The target is a bacterial ABM domain-containing protein: MTYHVLVQFDVPSDKREAFAAAGLFDANGSLQNEPGTLRFEVIRDENNRNRFYLDEVYEDEAAFLQHCRNETIARFYELIDSYAFGPLFLFKGYRVEG

The starting antibody Fv (heavy chain H:, light chain L:, each numbered sequentially; target residues carry no prefix): VH: QVQLVQSGAEVKKPGSSVKVSCKASGYTFDNVSISWVRQAPGQGLEYLGYIDTYDDYSNYNEKFKGRVTITADKSTSTAYMELSSLRSEDTAVYYCARDLPDDDVALVLSVWGQGTMVTVSS VL: DVVMTQSPLSLPVTLGQPASISCRSSQSLQMFASNNRLNWFQQRPGQSPRRLIYKASTRSSGVPDRFSGSGSGTDFTLKISRVEAEDVGVYYCMQTKMFPRTFGQGTKLEIK

Here is the predicted structure of the unmutated complex.
Amino acid sequence: MTYHVLVQFDVPSDKREAFAAAGLFDANGSLQNEPGTLRFEVIRDENNRNRFYLDEVYEDEAAFLQHCRNETIARFYELIDSYAFGPLFLFKGYRVEG
Amino acid sequence: QVQLVQSGAEVKKPGSSVKVSCKASGYTFDNVSISWVRQAPGQGLEYLGYIDTYDDYSNYNEKFKGRVTITADKSTSTAYMELSSLRSEDTAVYYCARDLPDDDVALVLSVWGQGTMVTVSS
Amino acid sequence: DVVMTQSPLSLPVTLGQPASISCRSSQSLQMFASNNRLNWFQQRPGQSPRRLIYKASTRSSGVPDRFSGSGSGTDFTLKISRVEAEDVGVYYCMQTKMFPRTFGQGTKLEIK
């Protein structure tokens, strides 16, 4: 069963573009180099201009844990560490098959 | 050299509103986060919210949402905090605070205004 | 909201002796490895707060080296190696990992 994660971050207004770029770096690196990563999207909140979501789908929980240990996510956190609020995990779960 | 200078003390009746100003100098005002914090007499610090002057986005502590409004005027380099429906429990010193441009971590409140005493009494 | 709990709330200290203040958070303040979203403030009598420490252990510019911060995750400590008369005041920890920012209750340091 695929494993789904939704993560929220809030950022200062002048860091929106930097955060989006860092999130896309993480997303693209994971999709290209981690075969267990099935989808990874950086999403802006429709109402809160300073709020972003990372919408992530993995083959299983083990693939998610492997992503959490990789250099790409370590670099992502290094880039955002000085300004971002979060991470806030809104959910972690398994897709219902059908 | 960065300074935040606040408006003077105020005495208010319950049910009224107060608007406190915070004038910034020493650095540009067009890309700064201005936070508001209060301290009731003999009590600790309580965070109200902030405004980001880049685009006037504000965010509030849920405890005060609906009663607090934080705004800014770039032309005068001044932030404002307005608290409505005042109660005696709102008696406090209200501070504005900001980061320095050379801080390597945002939202750490490195510079504080002198405080504005707001007294709510019948 | 993240709850910040300080101890002790009152700290009488003899001049020249060390002082230690504890701050605990209801959840981890760690972002990446050693970067913890914990700050310390000093408020002298009649004054505005002054930031002493950020990222748990980094001193702000102009803060004497007798002040040090340590800890990670949920447990943090502010130490003053030798208390001076000018150190009288109330000390607050504050977290900046989650909105809203939240403060500990404060620790009043007095010379006995």
């Amino acid at each position: 069963m695929t494993y789904h994660v939704l993560v929220q971050f809030d950022v200062p207004s002048d860091k929106r573009e930097a955060f989006a770029a860092a999130g896309l770096f993480d997303a693209n690196g994971s999709l290209q180099n981690e075969p267990g990563t099935l989808r990874f999207e950086v999403i802006r909140d429709e109402n809160n201009r300073n709020r972003f979501y990372l919408d992530e789908v993995y083959e299983d929980e083990a693939a998610f844990l492997q992503h959490c240990r990789n250099e790409t996510i370590a670099r992502f956190y290094e880039l955002i560490d000085s300004y971002a609020f979060g991470p806030l995990f809104l959910f972690k779960g398994y897709r219902v098959e059908g | 050299q960065v300074q935040l200078v606040q408006s003077g003390a105020e005495v208010k009746k319950p049910g009224s509103s107060v608007k406190v100003s915070c004038k910034a100098s020493g650095y540009t005002f067009d890309n700064v986060s201005i936070s508001w914090v209060r301290q009731a007499p003999g009590q600790g610090l309580e965070y109200l919210g902030y405004i980001d002057t880049y685009d006037d986005y504000s965010n509030y502590n849920e405890k005060f949402k609906g009663r607090v409004t934080i705004t800014a005027d770039k032309s005068t380099s001044t932030a404002y905090m307005e608290l409505s429906s005042l109660r005696s429990e709102d008696t406090a010193v209200y501070y504005c605070a900001r980061d320095l441009p050379d801080d390597d971590v945002a939202l750490v409140l490195s510079v504080w205004g002198q405080g504005t005493m707001v007294t709510v009494s019948s | 909201d993240v709850v910040m709990t300080q101890s002790p709330l009152s700290l009488p200290v003899t001049l020249g002796q060390p002082a230690s203040i504890s701050c605990r958070s209801s959840q981890s303040l760690q972002m990446f490895a050693s970067n913890n979203r914990l700050n310390w403030f000093q408020q002298r009598p009649g004054q505005s707060p002054r930031r002493l420490i950020y990222k748990a252990s980094t001193r702000s510019s102009g803060v004497p080296d007798r002040f040090s911060g340590s800890g990670s995750g949920t447990d943090f400590t502010l130490k003053i190696s030798r208390v001076e008369a000018e150190d009288v005041g109330v000390y607050y920890c504050m977290q900046t990992k989650m909105f809203p920012r939240t403060f500990g209750q404060g620790t009043k340091l007095e010379i006995k």

All structures and binding outcomes here are computed, and none has been measured.

Trial 1 combines H:p.Tyr54Asp, L:p.Met31Ile and L:p.Phe32Ser, and is predicted to bind far worse than the template, meaning the best design so far (here, the starting one). In the template, H:Tyr54 of CDR-H2 rests against Ser13 and Asp14, while in CDR-L1, L:Met31 touches Gly86 and L:Phe32 covers Ala74 and Tyr77. The variant cannot be placed reliably on the target. A new acid near Asp14 might be repelled, but no mutation can be singled out.

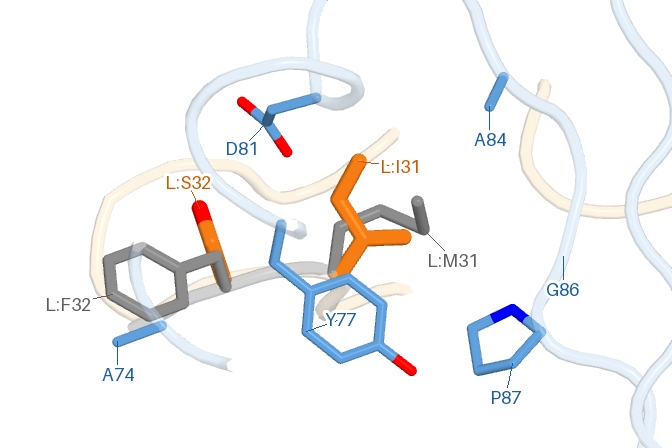
L:p.Phe32Ser and L:p.Met31Ile overlaid on the template's pose near Tyr77, Asp81 and Gly86, with old side chains gray, new ones orange and target residues blue. These views use one predicted model apiece and draw its polar contacts as dashes; only those that persist from model to model count as bonds in the text.

Trial 2 pairs H:p.Asp55Tyr with L:p.Lys97Tyr, and predicted affinity decreases sharply. H:Asp55 in CDR-H2 forms salt bridges with Arg16 and Arg49 and a hydrogen bond with Ser13. L:Lys97 in CDR-L3 bonds to Gly86, backbone to backbone. No dependable complex emerges for the variant, though tyrosine lacks the charge those salt bridges require.

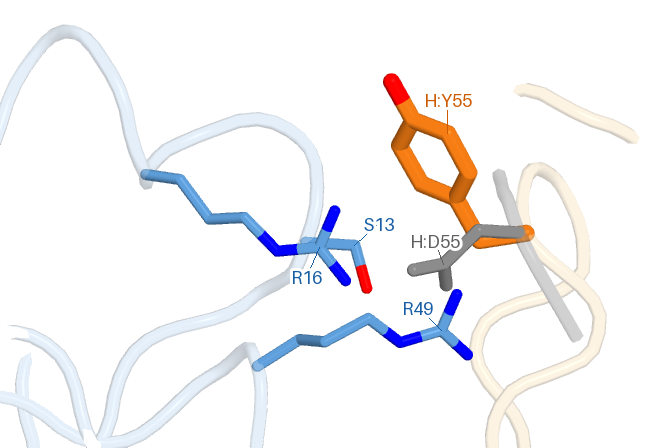
H:p.Asp55Tyr overlaid on the template's pose, with Ser13, Arg16 and Arg49.

Trial 3, H:p.Asp55Asn alone, comes out far behind in the prediction, with the binding geometry again uncertain. Asparagine keeps roughly the size of aspartate and can still hydrogen-bond, but it is neutral. This suggests that the negative charge facing Arg16 and Arg49 is what matters.

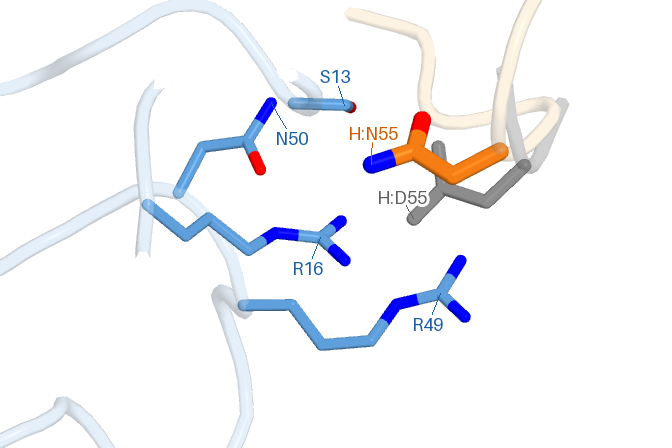
H:p.Asp55Asn overlaid on the template's pose, with Ser13, Arg16, Arg49 and Asn50.

Trial 4 alters CDR-L3 with L:p.Lys97Ala, L:p.Met98Tyr and L:p.Phe99Ile, a set computed to be strongly unfavorable. The original residues meet Gly86, Leu88 and, faintly, Phe85, respectively. Without a trustworthy model of the new complex, the loss cannot be traced to any one of them.

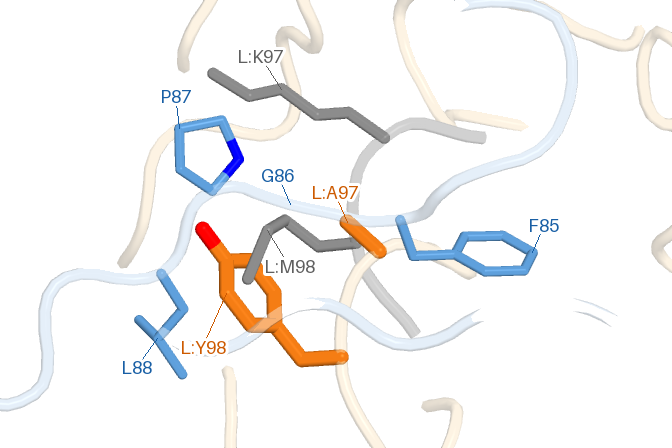
L:p.Met98Tyr and L:p.Lys97Ala beside the target stretch from Phe85 to Leu88.

Trial 5 introduces H:p.Asp52Ser, H:p.Asp55Tyr and L:p.Met31His, and is predicted to weaken binding greatly. In the template, H:Asp52 hydrogen-bonds to both the backbone and side chain of Ser13. The variant's placement is unresolved. Judging by trial 3, losing the H:Asp55 charge could be enough, so little can be concluded about the other two mutations.

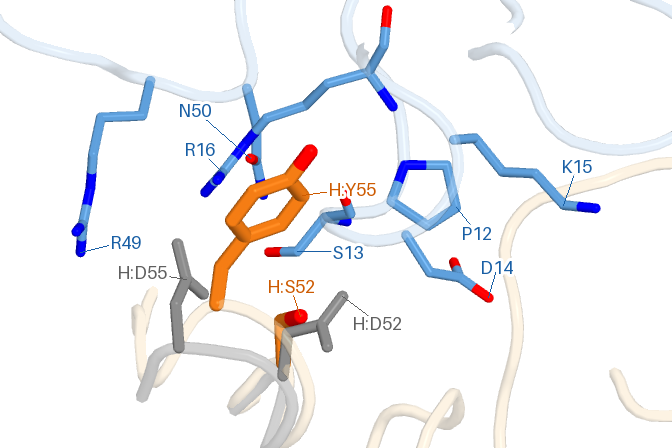
H:p.Asp55Tyr and H:p.Asp52Ser overlaid on the template's pose near Ser13, Asp14, Arg16 and Arg49.

In trial 6, with H:p.Asn31Asp and L:p.Phe32Ser, predicted affinity increases. L:Ser32 trades the ring's contact with Ala74 and Tyr77 for a hydrogen bond to Asp81, a helix residue whose carboxylate suits a hydroxyl. In CDR-H1, H:Asp31 gives up the asparagine's hydrogen bond to Asp14 and finds no lasting partner. Elsewhere, L:Asn35 gains a hydrogen bond to the Asp81 backbone, and the H:Asp55 backbone gains one to Arg49. Neither mutation is isolated here, and both enter the template.

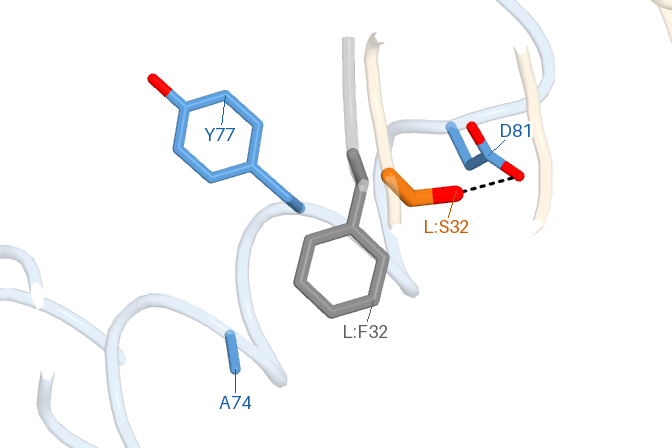
L:p.Phe32Ser with Ala74, Tyr77 and Asp81.

Trial 7, L:p.Phe99Leu, is predicted to bind far better. The phenylalanine only grazes Phe85, whereas leucine settles against both Phe85 and the strand residue Asp10. The smaller, branched side chain probably fits where a rigid ring cannot. A close approach between the like charges of H:Asp52 and Asp14 also disappears. This variant becomes the template.

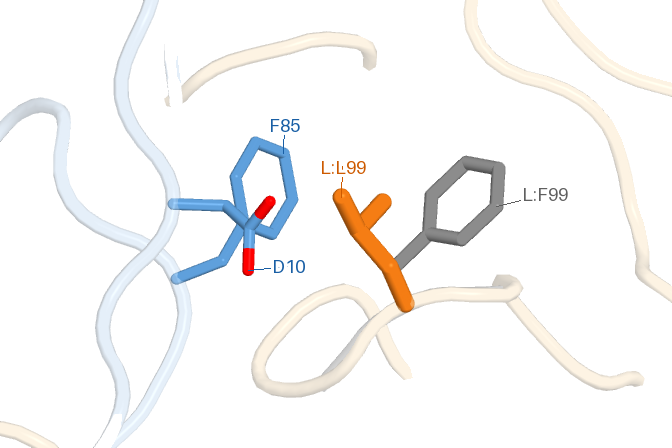
L:p.Phe99Leu with Asp10 and Phe85.

Trial 8 brings together H:p.Ser110Gly, L:p.Thr96Asn and L:p.Arg101Pro, and comes out ahead in the prediction. The CDR-H3 position has no consistent target contact as either serine or glycine. In CDR-L3, L:Asn96 brushes Phe85 as the threonine does, and L:Pro101 loses the arginine's contact with that ring. The contacts do not explain the gain. All three mutations are carried forward.

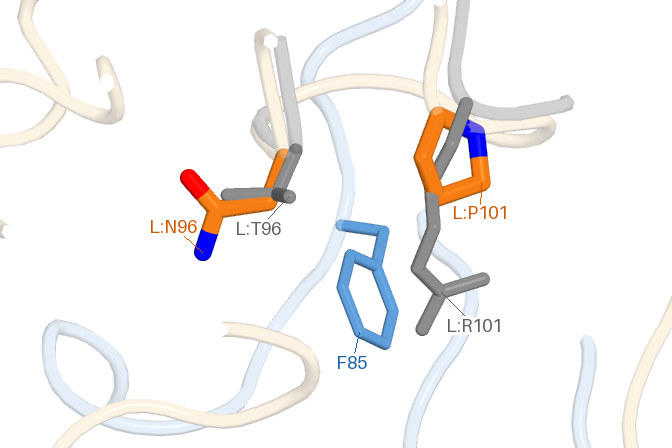
L:p.Thr96Asn and L:p.Arg101Pro with Phe85.

Trial 9, L:p.Met31Arg, is computed to be unfavorable. In the current template, methionine lies against Ala84 and Gly86. Arginine instead hydrogen-bonds to their backbones and leans on Asp81. Those bonds may not repay the lost nonpolar packing and the cost of drawing a charge out of water, and methionine stays.

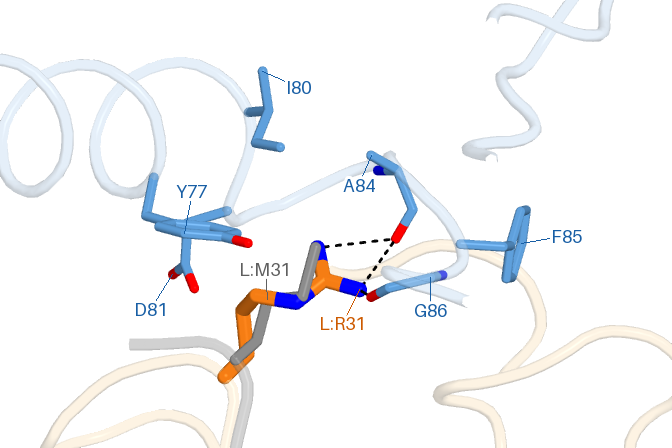
L:p.Met31Arg with Asp81, Ala84, Gly86 and their neighbors.

Trial 10, H:p.Tyr57Leu, leaves predicted affinity about the same. This CDR-H2 tyrosine hydrogen-bonds to Asn48 and lies along the loop formed by Asn48, Arg49 and Asn50. Leucine reaches only Asn50, and the bond from the H:Asp55 backbone to Arg49 is lost. These contacts apparently add little on balance. The template is unchanged.

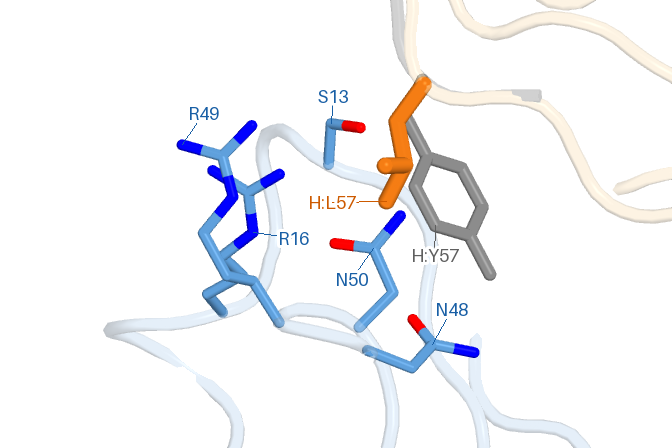
H:p.Tyr57Leu with Asn48, Arg49 and Asn50.

Trial 11 makes H:p.Tyr54Thr and is computed to be roughly neutral. Threonine keeps the contact with Ser13 but drops the one with Asp14, so a large ring seems unnecessary at this loop. The mutation is not adopted.

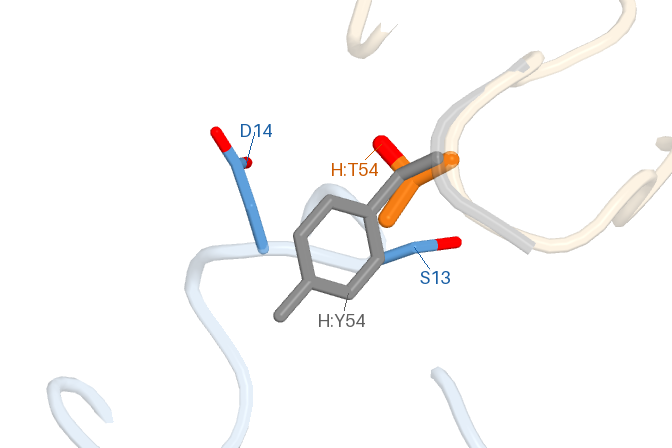
H:p.Tyr54Thr with Ser13 and Asp14.

In trial 12, H:p.Leu107Ile comes out level with the template in the prediction. Both isomers sit against Phe85 from CDR-H3, presumably offering similar hydrophobic surface. Leucine is retained.

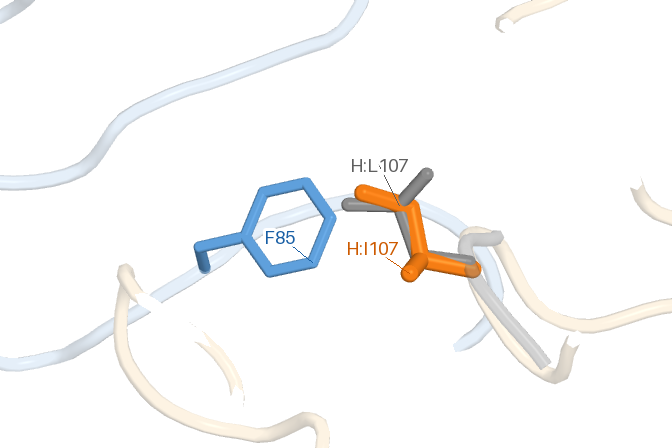
H:p.Leu107Ile with Phe85.

Trial 13, H:p.Asp52Lys, is predicted to weaken binding. Lysine forms a salt bridge with Asp14 but gives up the aspartate's hydrogen bonds to Ser13. Nearby, H:Asp55 loses its salt bridge and backbone bond to Arg49, H:Tyr57 loses touch with the same arginine, and H:Asp31 now sits close to the like-charged Asp14. The new charge pair seems a poor exchange for the disturbed CDR-H2 network, and the template stands.

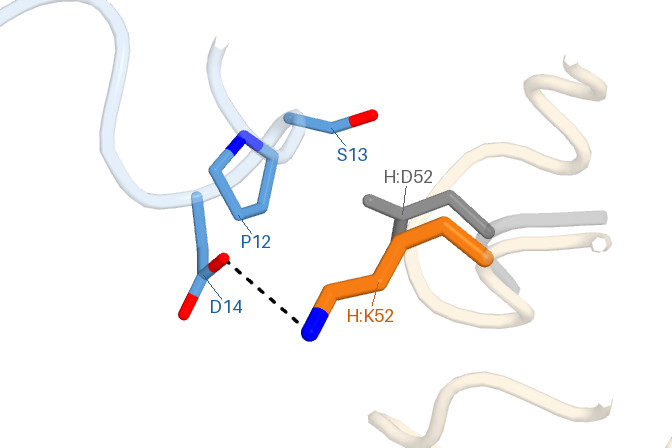
H:p.Asp52Lys with Pro12, Ser13 and Asp14.

Trial 14 combines H:p.Asp31Asn and H:p.Leu107Gly, with no appreciable change in predicted affinity. The restored asparagine again hydrogen-bonds to Asp14, while glycine loses the leucine's contact with Phe85. Either both effects are small or they cancel. Neither mutation is kept.

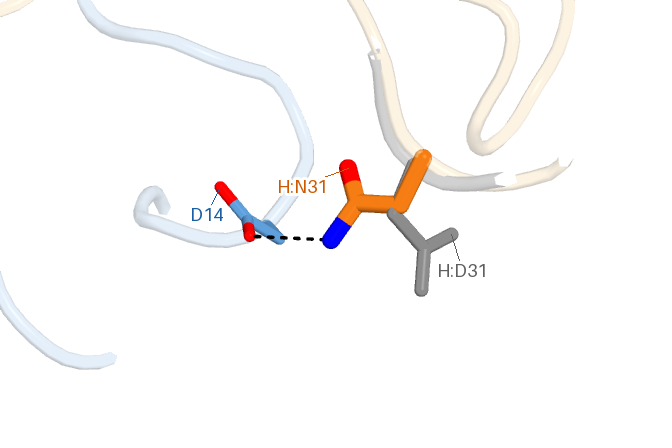
H:p.Asp31Asn with Asp14.

Trial 15, H:p.Tyr57Ser, is predicted to bind about as well as the template. Serine replaces the tyrosine's loop contacts with hydrogen bonds to Ser13 and Asn50, and the H:Asp55 backbone again releases Arg49. Together with trial 10, this points to a tolerant position. The template keeps tyrosine.

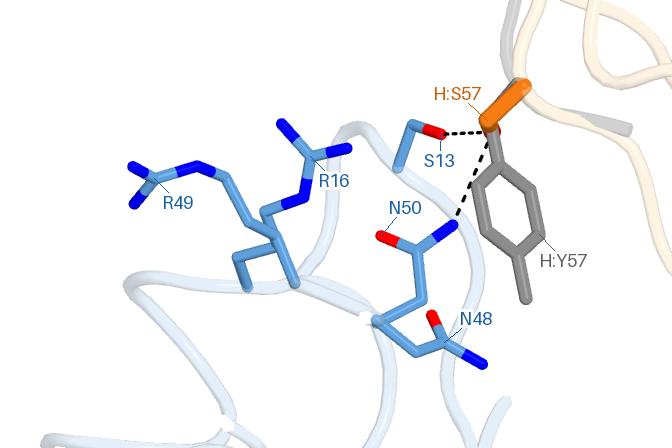
H:p.Tyr57Ser with Ser13, Asn48, Arg49 and Asn50.

With H:p.Val105Trp and L:p.Leu99His in trial 16, predicted affinity decreases steeply. The CDR-H3 valine hardly reaches Ser82, whereas tryptophan presses on Asp81 and Ser82. Histidine, like leucine, contacts Asp10 and Phe85. H:Tyr50 gains a hydrogen bond to Asn50 and H:Tyr57 one to the Arg49 backbone, while the H:Asp55 backbone loses its bond to Arg49. The contacts alone do not account for the drop. A polar ring may be a poor substitute for leucine, or tryptophan may crowd the site. Both mutations are discarded.

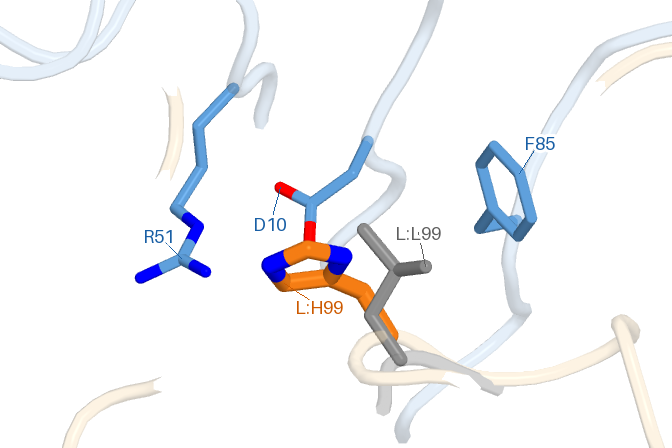
L:p.Leu99His with Asp10, Arg51 and Phe85.

Trial 17 joins H:p.Tyr57His to L:p.Met31Lys and falls far behind in the prediction. Histidine hydrogen-bonds to Asn48 and Asn50 but packs only against Asn50, and the H:Asp55 backbone bond to Arg49 is lost. Lysine swaps the methionine's packing for hydrogen bonds to the Ala84 and Gly86 backbones. The resemblance to trial 9 makes lysine a plausible cause, though the two mutations are not separated.

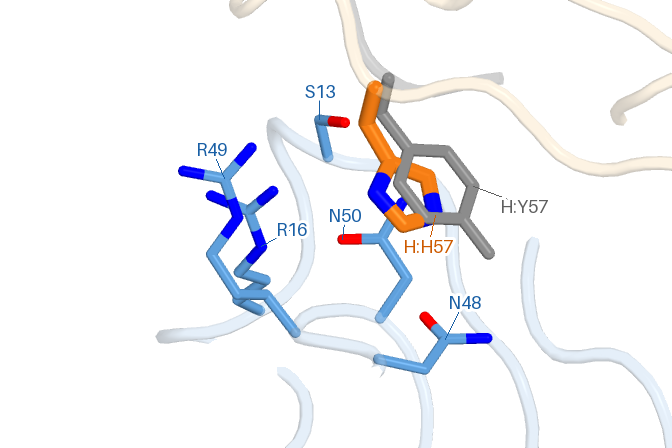
H:p.Tyr57His with Asn48, Arg49 and Asn50.

The best design overall is the template from trial 8, predicted to bind far better than the start. It carries H:p.Asn31Asp, H:p.Ser110Gly, L:p.Phe32Ser, L:p.Thr96Asn, L:p.Phe99Leu and L:p.Arg101Pro, and its interface is modelled with confidence.

Its sequence: VH: QVQLVQSGAEVKKPGSSVKVSCKASGYTFDDVSISWVRQAPGQGLEYLGYIDTYDDYSNYNEKFKGRVTITADKSTSTAYMELSSLRSEDTAVYYCARDLPDDDVALVLGVWGQGTMVTVSS VL: DVVMTQSPLSLPVTLGQPASISCRSSQSLQMSASNNRLNWFQQRPGQSPRRLIYKASTRSSGVPDRFSGSGSGTDFTLKISRVEAEDVGVYYCMQNKMLPPTFGQGTKLEIK

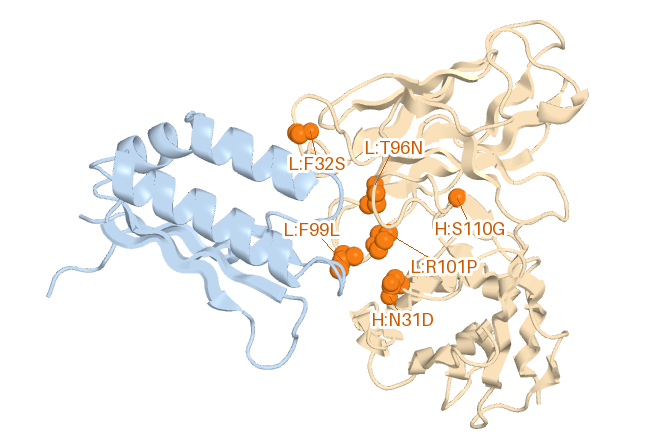
The whole final complex, with the target pale blue, the binder pale orange and side chains that differ from the start as orange spheres.

On the heavy chain, the predictions favor an acidic CDR-H2, with H:Asp55 facing Arg16 and Arg49 and H:Asp52 hydrogen-bonding to Ser13. Neighboring H:Tyr54 and H:Tyr57 each accept a smaller side chain, and H:Leu107 accepts isoleucine.

On the light chain, they favor nonpolar, nonaromatic side chains at two positions: L:Leu99 against Asp10 and Phe85, the clearest single gain, and L:Met31 against Ala84 and Gly86. Around these, the best model has neutral polar groups, L:Ser32 and L:Asn35, meeting Asp81. It also holds the target backbone from Asp81 to Gly86 through hydrogen bonds with L:Arg37, H:Ala106 and L:Lys97, although none of these supporting positions is tested alone.

The predictions disfavor removing the charge of H:Asp55, reversing that of H:Asp52, or placing a positive charge where L:Met31 sits. An added hydrogen bond or salt bridge is not expected to help when it displaces the packing or polar network already there.